Mutating a minibinder against a clostridial DUF523 protein

The binder covered a patch of a DUF523 domain-containing protein from Clostridia where helices met neighboring loops. Small and nonpolar residues made up much of this surface, with charged side chains among them.

Target sequence: MRIAASACLAGRACRYDGKAKPSVEIARRLAAGEEILLICPECLGGLEIPREPSELTGTGKAVLQGQARVVGRDGADRTAQFLAGAQQALAQLKEAGIKKVYLKSKSPSCGVGKIYDGTFTGTLTAGNGVAAELFLQNGIEAVCIDE

Starting minibinder, 94 residues: MEEEKEELVEELKKALKKLKKEKKKAKSEEEFKKINKKFLKKAKKKLEKYGGDGSELAKIVLAYMKLYANNRQIDDDFIKEVIKSIRKLFKENQ

Modelled complex:
């Protein structure tokens, strides 16, 4: 197994709204016979499906440093679950020797380069999701391949 | 050629709508597996019929439809997303 991907990109209905977001790129690789390790950091952290959407009050880096939080639209603080899920996902990647992961864009866990800004208004800001940032800090290439 | 691809897209859309209806009636994991297997077999046959020289494209489209079919329930938004993506794939390979 040479790569990993966010499970929703491979068709698993694990997103906060109970839906999947299959990726054509993931489908292309599966059609070519590749085995892909599927991860869902939010589910690994114990979050239910469906769940209220979450946004970061800062960047994923700031969350990892204890300087920002993960907050649900319902006001719940989900920082501990996001951190635990990110660490569990990282452990799976390391155990499998994975060096590259395809992630769902804009996700508070998996976004790379752009994430929602914590206002729940559809506004994007620069930064990485919690898991995406943790993977990058651990030498794992993280790439968003959906839209 | 573009007319043939649109006919194929409409055939695949019909198959997805039938899959949606069958999944609503299914009560067991055995029924879900049987419904998915039947759907994918029919989709493969249609893609092979229309996808002559595009056998790699047909494999990609089938794999993509399989990812959607693995969901317990299929709604109209899923069908729209699948069809939009298939049309995009056909454009990219012309």
């Amino acid at each position: 197994m040479r790569i990993a991907a966010s499970a929703c990109l491979a068709g698993r209905a694990c997103r906060y709204d109970g839906k999947a977001k299959p990726s054509v790129e993931i489908a292309r690789r599966l059609a070519a016979g590749e085995e892909i390790l599927l991860i869902c950091p939010e589910c690994l952290g114990g979050l239910e499906i469906p769940r209220e959407p979450s946004e970061l009050t800062g960047t994923g880096k700031a969350v990892l440093q204890g300087q920002a939080r993960v907050v649900g639209r319902d006001g719940a603080d989900r920082t501990a679950q996001f951190l635990a899920g990110a660490q569990q996902a990282l452990a799976q990647l390391k155990e499998a020797g994975i060096k590259k992961v395809y992630l769902k864009s804009k996700s508070p866990s998996c976004g790379v380069g752009k994430i929602y800004d914590g206002t729940f208004t559809g506004t994007l800001t620069a930064g990485n999701g919690v898991a995406a940032e943790l993977f990058l800090q651990n030498g794992i290439e993280a790439v968003c391949i959906d839209e | 050629m573009e007319e043939e691809k649109e006919e194929l897209v409409e055939e695949l859309k019909k198959a997805l709508k039938k899959l949606k209806k069958e999944k609503k009636k299914a009560k067991s994991e055995e029924e879900f597996k049987k419904i998915n297997k039947k759907f994918l077999k029919k989709a493969k046959k249609k893609l092979e019929k229309y996808g002559g020289d595009g056998s790699e494209l047909a494999k990609i489209v089938l794999a993509y439809m399989k990812l959607y079919a693995n969901n317990r329930q299929i709604d109209d938004d899923f069908i729209k997303e699948v069809i939009k993506s298939i049309r995009k794939l056909f454009k990219e390979n012309q």

From the binder's third helix, Ile60, Ala63, Tyr64, Leu67 and Tyr68 lay across target Ala10 and the stretch from Pro22 to Leu30. In the fourth helix, Phe78 met target Lys19 and Leu89 met target Val24, while Asp75, in a binder loop, formed a salt bridge with Lys19. All structures and outcomes here were predicted rather than measured, and real binding may differ. Each design was made from, and compared with, the best one so far, called the reference.

Design 1. Y68K replaced a tyrosine in the third helix that rested on target Pro22. The mutation was computed to be strongly unfavorable. No reliable binding pose emerged, perhaps because a charged lysine was a poor partner for the nonpolar proline ring.

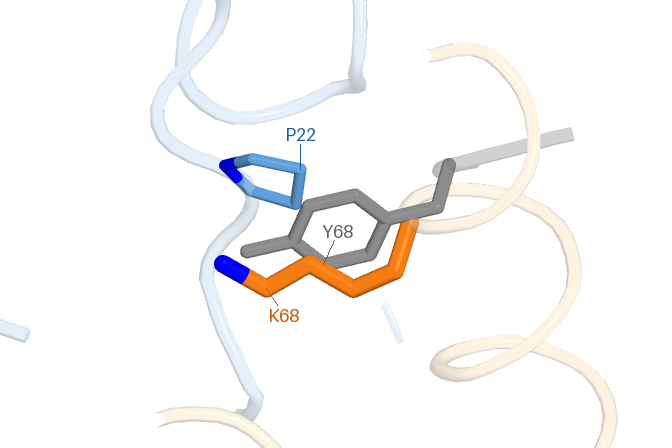
Y68K beside target Pro22, with the old side chain in gray, the new one in orange and the target in blue. Each close-up shows one of several predicted models, with close polar atoms joined by dashes; some don't hold up in repeat predictions, and the text doesn't count them.

Design 2. I60M, D75N and K88N altered the isoleucine against target Arg28, the aspartate paired with target Lys19, and a fourth-helix lysine with no lasting contact. Together they were computed to be highly unfavorable, and the binder could not be placed with confidence. Removing the charge opposite Lys19 was one plausible cause, although no mutation was tested alone.

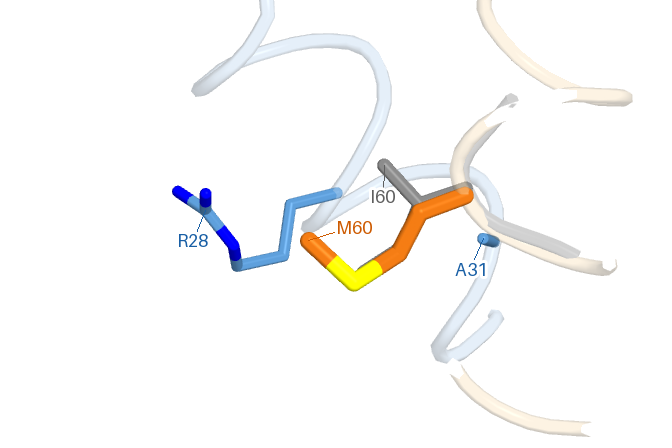
I60M laid onto the earlier design's pose, with target Arg28 and Ala31.

Design 3. V61I, L67N and Q73H came together. Binder Leu67 had touched target Ala10, Pro22, Ala27 and Leu30, whereas Val61 in the same helix and Gln73 in the loop had no steady partners. The computed effect was very unfavorable, again without a dependable pose. The loss could not be assigned to any one of the three.

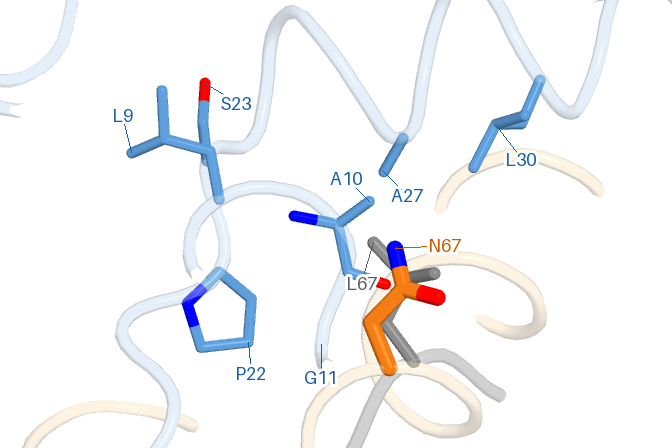
L67N with target Leu9, Ala10, Gly11, Pro22, Ser23, Ala27 and Leu30.

Design 4. Y68V put a small branched side chain in place of the tyrosine on target Pro22. It was computed to be favorable and became the reference. Val68 kept the proline contact, binder Phe78 joined it there, and binder Asn70 reached target Gly11. A compact nonpolar group probably suited the proline while letting its neighbors settle closer.

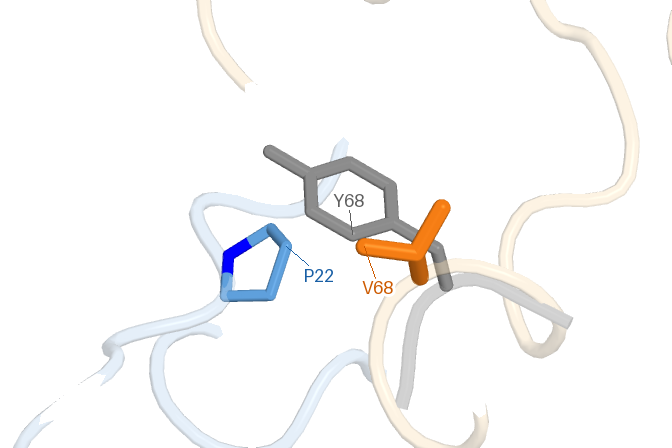
Y68V next to target Pro22.

Design 5. A63V enlarged a third-helix alanine lying on target Ala27, and E81D shortened a fourth-helix glutamate that formed a salt bridge with target Lys21. The pair was computed to be favorable, and both were carried forward. Val63 spread over target Ala27, Leu30 and Ala31, while Asp81 only grazed Lys21. Broader nonpolar packing may have outweighed the lost ion pair, though the two effects were not separated.

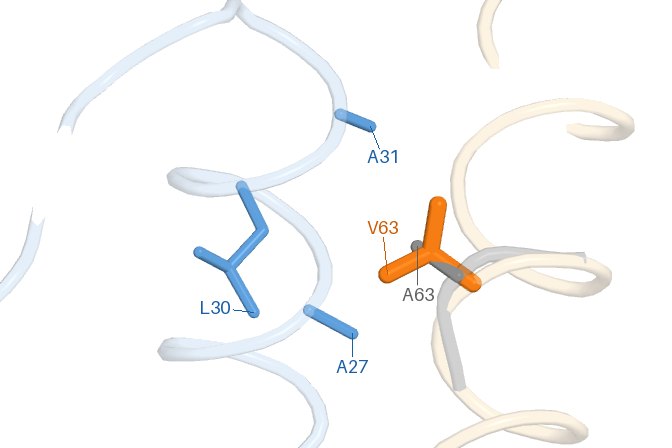
A63V with target Ala27, Leu30 and Ala31.

Design 6. Y64W and L67Q changed two residues of the third helix. The tyrosine had covered target Pro22, Ser23, Val24 and Ala27, and the leucine target Ala10, Ala27 and Leu30. This combination was computed to be strongly unfavorable. The binder shifted, with Trp64 losing Ser23 and Gln67 lying on target Ala10 and Gly11 and hydrogen bonding to Arg12. Binder Asn71 switched its backbone partner from target Ala20 to Ala13, and Phe78 left Pro22. New polar links, including binder Glu56 to target Arg28, apparently did not compensate for the displaced packing.

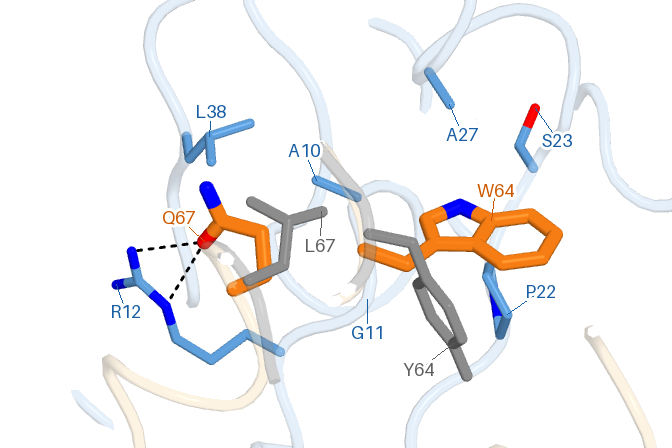
L67Q and Y64W, with the old binder laid onto the new pose, near target Ala10, Gly11, Arg12, Pro22, Ser23 and Ala27.

Design 7. Y64F removed the hydroxyl from the ring covering target Pro22, Ser23, Val24 and Ala27. It came with K84R and S85K in the fourth helix, where Lys84 had no regular partner and Ser85 just brushed target Val24. Computed to be favorable, this design became the reference. Phe64 kept the tyrosine's contacts, Arg84 skimmed target Glu147, and Lys85 lay against Glu147 while hydrogen bonding to the Pro22 backbone. The lysine's reach offered a plausible explanation, but the gain belonged to the three mutations jointly.

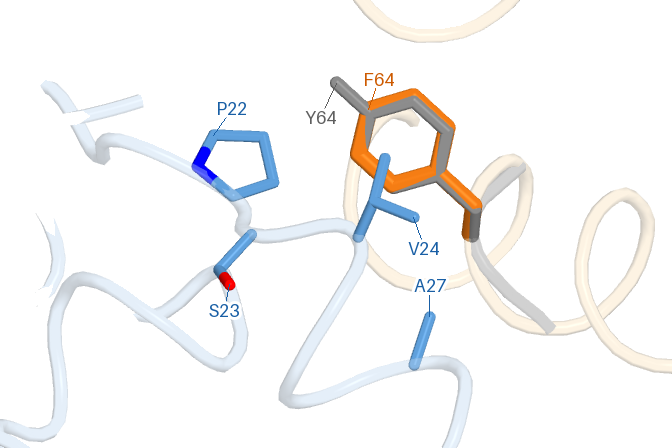
Y64F with target Pro22, Ser23, Val24 and Ala27.

Design 8. I60L reshaped the side chain on target Ala27 and Arg28, and F64I removed the ring over Pro22, Ser23, Val24 and Ala27. The result was computed to be unfavorable by a wide margin. Leu60 kept its partners, but Ile64 scarcely reached even Ala27. Binder Val68 and Asn70 also lost target Pro22 and Gly11, respectively. This suggested that isoleucine could not replace a broad aromatic face, although I60L may have contributed.

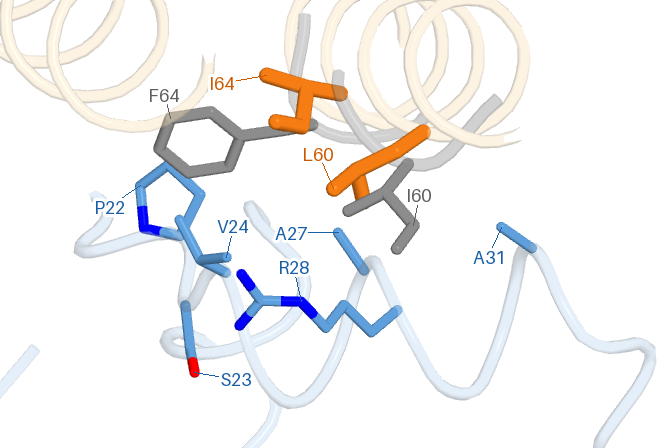
I60L and F64I with target Pro22, Ser23, Val24, Ala27, Arg28 and Ala31.

Design 9. N71F replaced the loop asparagine hydrogen bonded to the backbone of target Ala20, and F78I replaced the fourth-helix ring on target Pro22. These mutations were computed to be unfavorable. Phe71 settled against Ala20 and Pro22, Ile78 made no lasting contact, and binder Leu67 lost target Leu30. The new ring seemingly failed to make up for the hydrogen bond and packing given up.

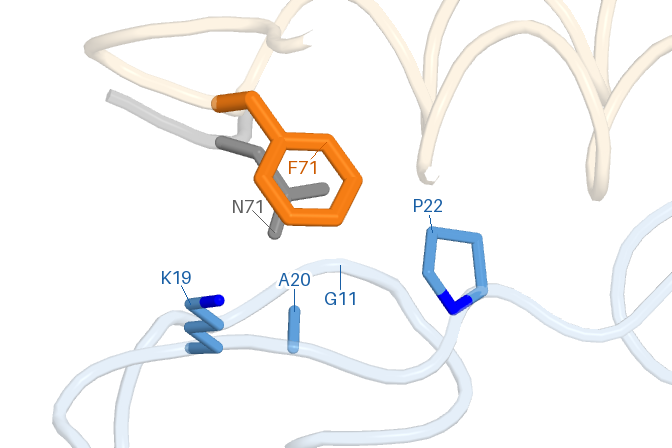
N71F with target Gly11, Lys19, Ala20 and Pro22.

Design 10. K85R exchanged the lysine that touched target Glu147 and bonded to the Pro22 backbone. The swap was computed to be unfavorable. Arg85 kept both interactions, added a salt bridge and a backbone hydrogen bond with Glu147, and reached target Val24. These richer contacts did not explain the outcome.

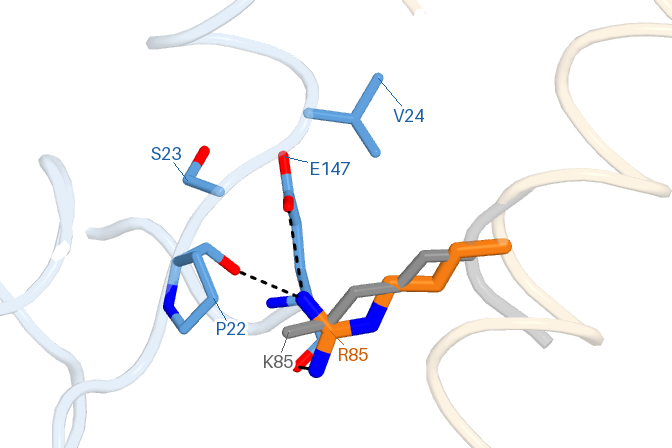
K85R with target Pro22, Ser23, Val24 and Glu147.

Design 11. L67K introduced a charge where leucine had met target Ala10, Ala27 and Leu30. Its computed effect was unfavorable. Lys67 lay along target Ala10, Gly11 and Pro22, and binder Glu92 gained a salt bridge with target Arg28. The likely cost was holding a charge against a largely nonpolar surface with no acidic partner.

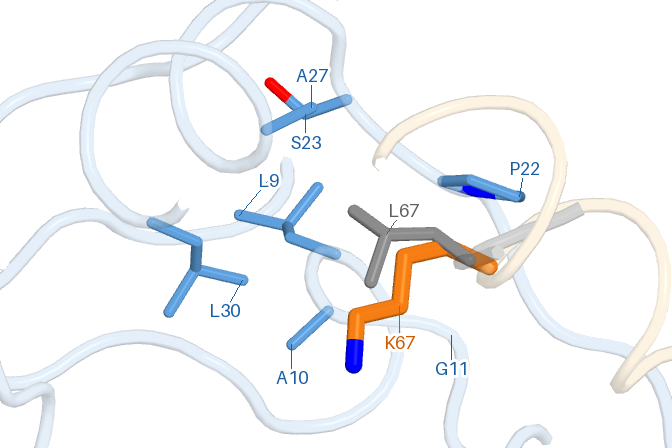
L67K with target Leu9, Ala10, Gly11, Pro22, Ser23, Ala27 and Leu30.

Design 12. E10D and K18E, at first-helix positions without steady target contacts, accompanied L67K at the leucine on target Ala10, Ala27 and Leu30. This set was also computed to be unfavorable. Lys67 made the same contacts as before, and binder Asn70 gained a hydrogen bond to the backbone of target Gly11. Binder Asp10 and Glu18 stayed out of the interface and apparently did not offset the lysine.

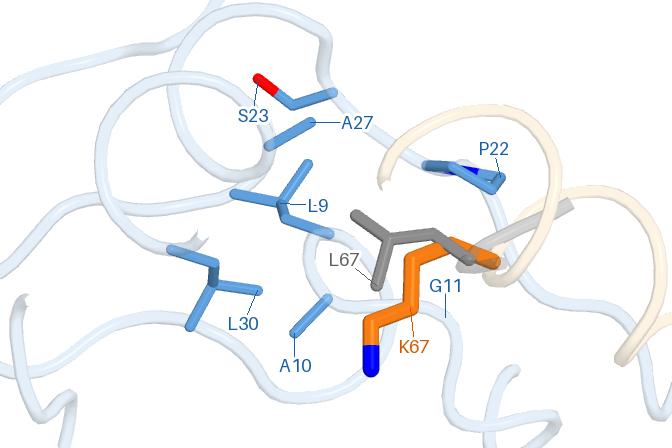
L67K among target residues including Ala10, Gly11, Pro22, Ala27 and Leu30.

Design 13. K91E reversed the charge of a fourth-helix residue with no consistent target contact. It was computed to be essentially neutral and was not kept. Glu91 likewise found no partner, which probably explained the tolerance. Binder Lys59 picked up contacts with target Ala31, to no evident benefit.

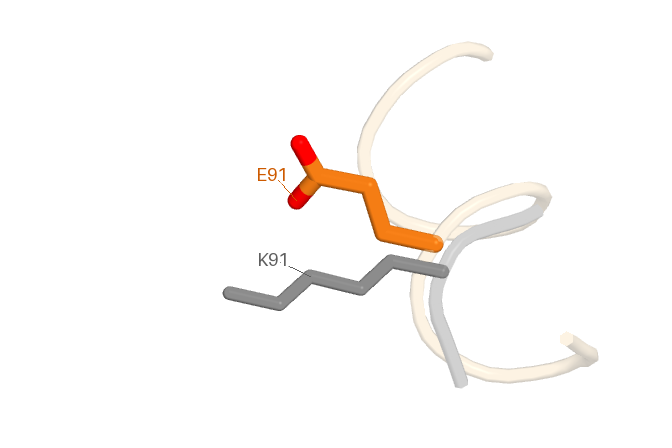
K91E, with no target residue near enough to be drawn.

Design 14. L67N, this time alone, replaced the leucine on target Ala10, Ala27 and Leu30. The computed outcome was about unchanged, so the reference stood. Asn67 retained only Ala10, and binder Asn70 lost target Gly11. The leucine's wider packing thus seemed dispensable here, implying that the loss in design 3 involved its other mutations or its earlier background.

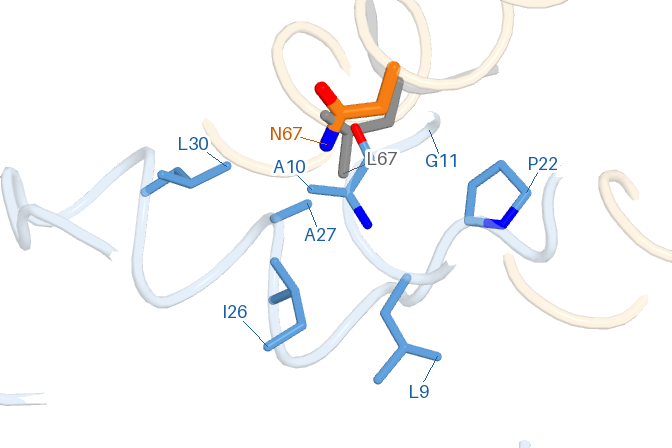
L67N with target Leu9, Ala10, Gly11, Pro22, Ile26, Ala27 and Leu30.

Design 15. F64Y restored the hydroxyl to the ring on target Pro22, Ser23, Val24 and Ala27. With it, N70Q lengthened the residue touching target Gly11, and N71A removed the amide bonded to the backbone of target Ala20. The three were computed to make little difference and were not adopted. Tyr64 kept the ring's contacts, Gln70 added a hydrogen bond to the backbone of target Ala10, and Ala71 only brushed Gly11. One backbone hydrogen bond may have stood in for the other.

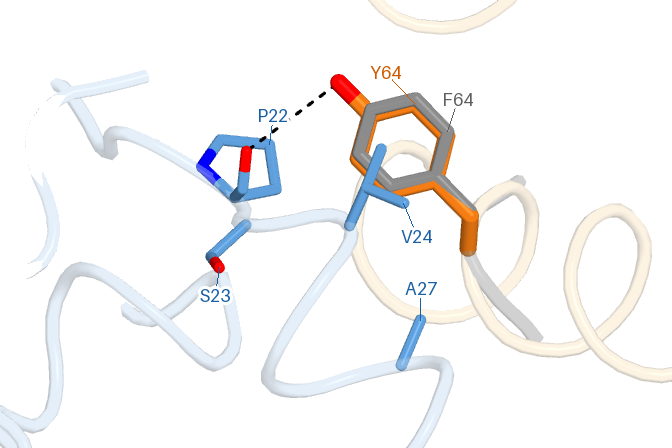
F64Y with target Pro22, Ser23, Val24 and Ala27.

The best overall was design 7, carrying A63V, Y64F, Y68V, E81D, K84R and S85K. It was computed to be far more favorable than the start, and its interface was predicted with confidence.

Final sequence: MEEEKEELVEELKKALKKLKKEKKKAKSEEEFKKINKKFLKKAKKKLEKYGGDGSELAKIVLVFMKLVANNRQIDDDFIKDVIRKIRKLFKENQ

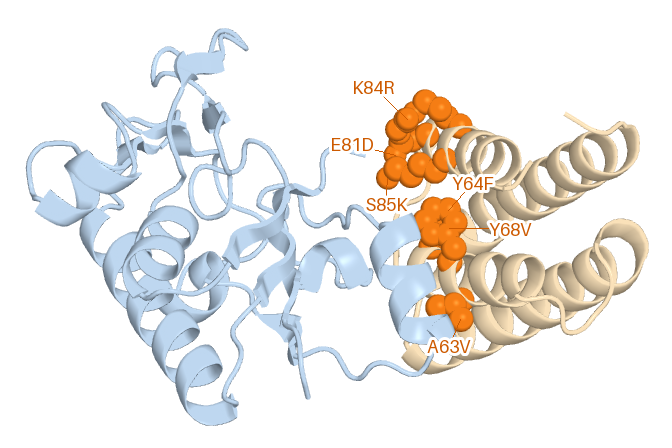
The final complex, with the target in pale blue, the binder in pale orange and side chains that differ from the start as orange spheres.

For this target, the predictions favored a nonpolar face on the binder's third helix. Ile60 and Val63 lay along the target helix from Ala27 to Ala31, phenylalanine or tyrosine at 64 spanned Pro22, Ser23, Val24 and Ala27, and a compact valine at 68 met Pro22. Position 67 accepted leucine or, in the final background, a small neutral asparagine. Binder Phe78 and Leu89 completed the cover of target Pro22 and Val24. Around this core, the favored design had polar links from binder Asn71 to the Ala20 backbone, Asp75 to Lys19, and Lys85 to the Pro22 backbone.

The predictions disfavored lysine at binder positions 67 and 68, and arginine at 85. Tryptophan or isoleucine at 64, glutamine at 67, and the loss of Asp75 or Phe78 also warranted caution, though each was seen only alongside other mutations. Extra hydrogen bonds and salt bridges were not in themselves a sign of better predicted binding.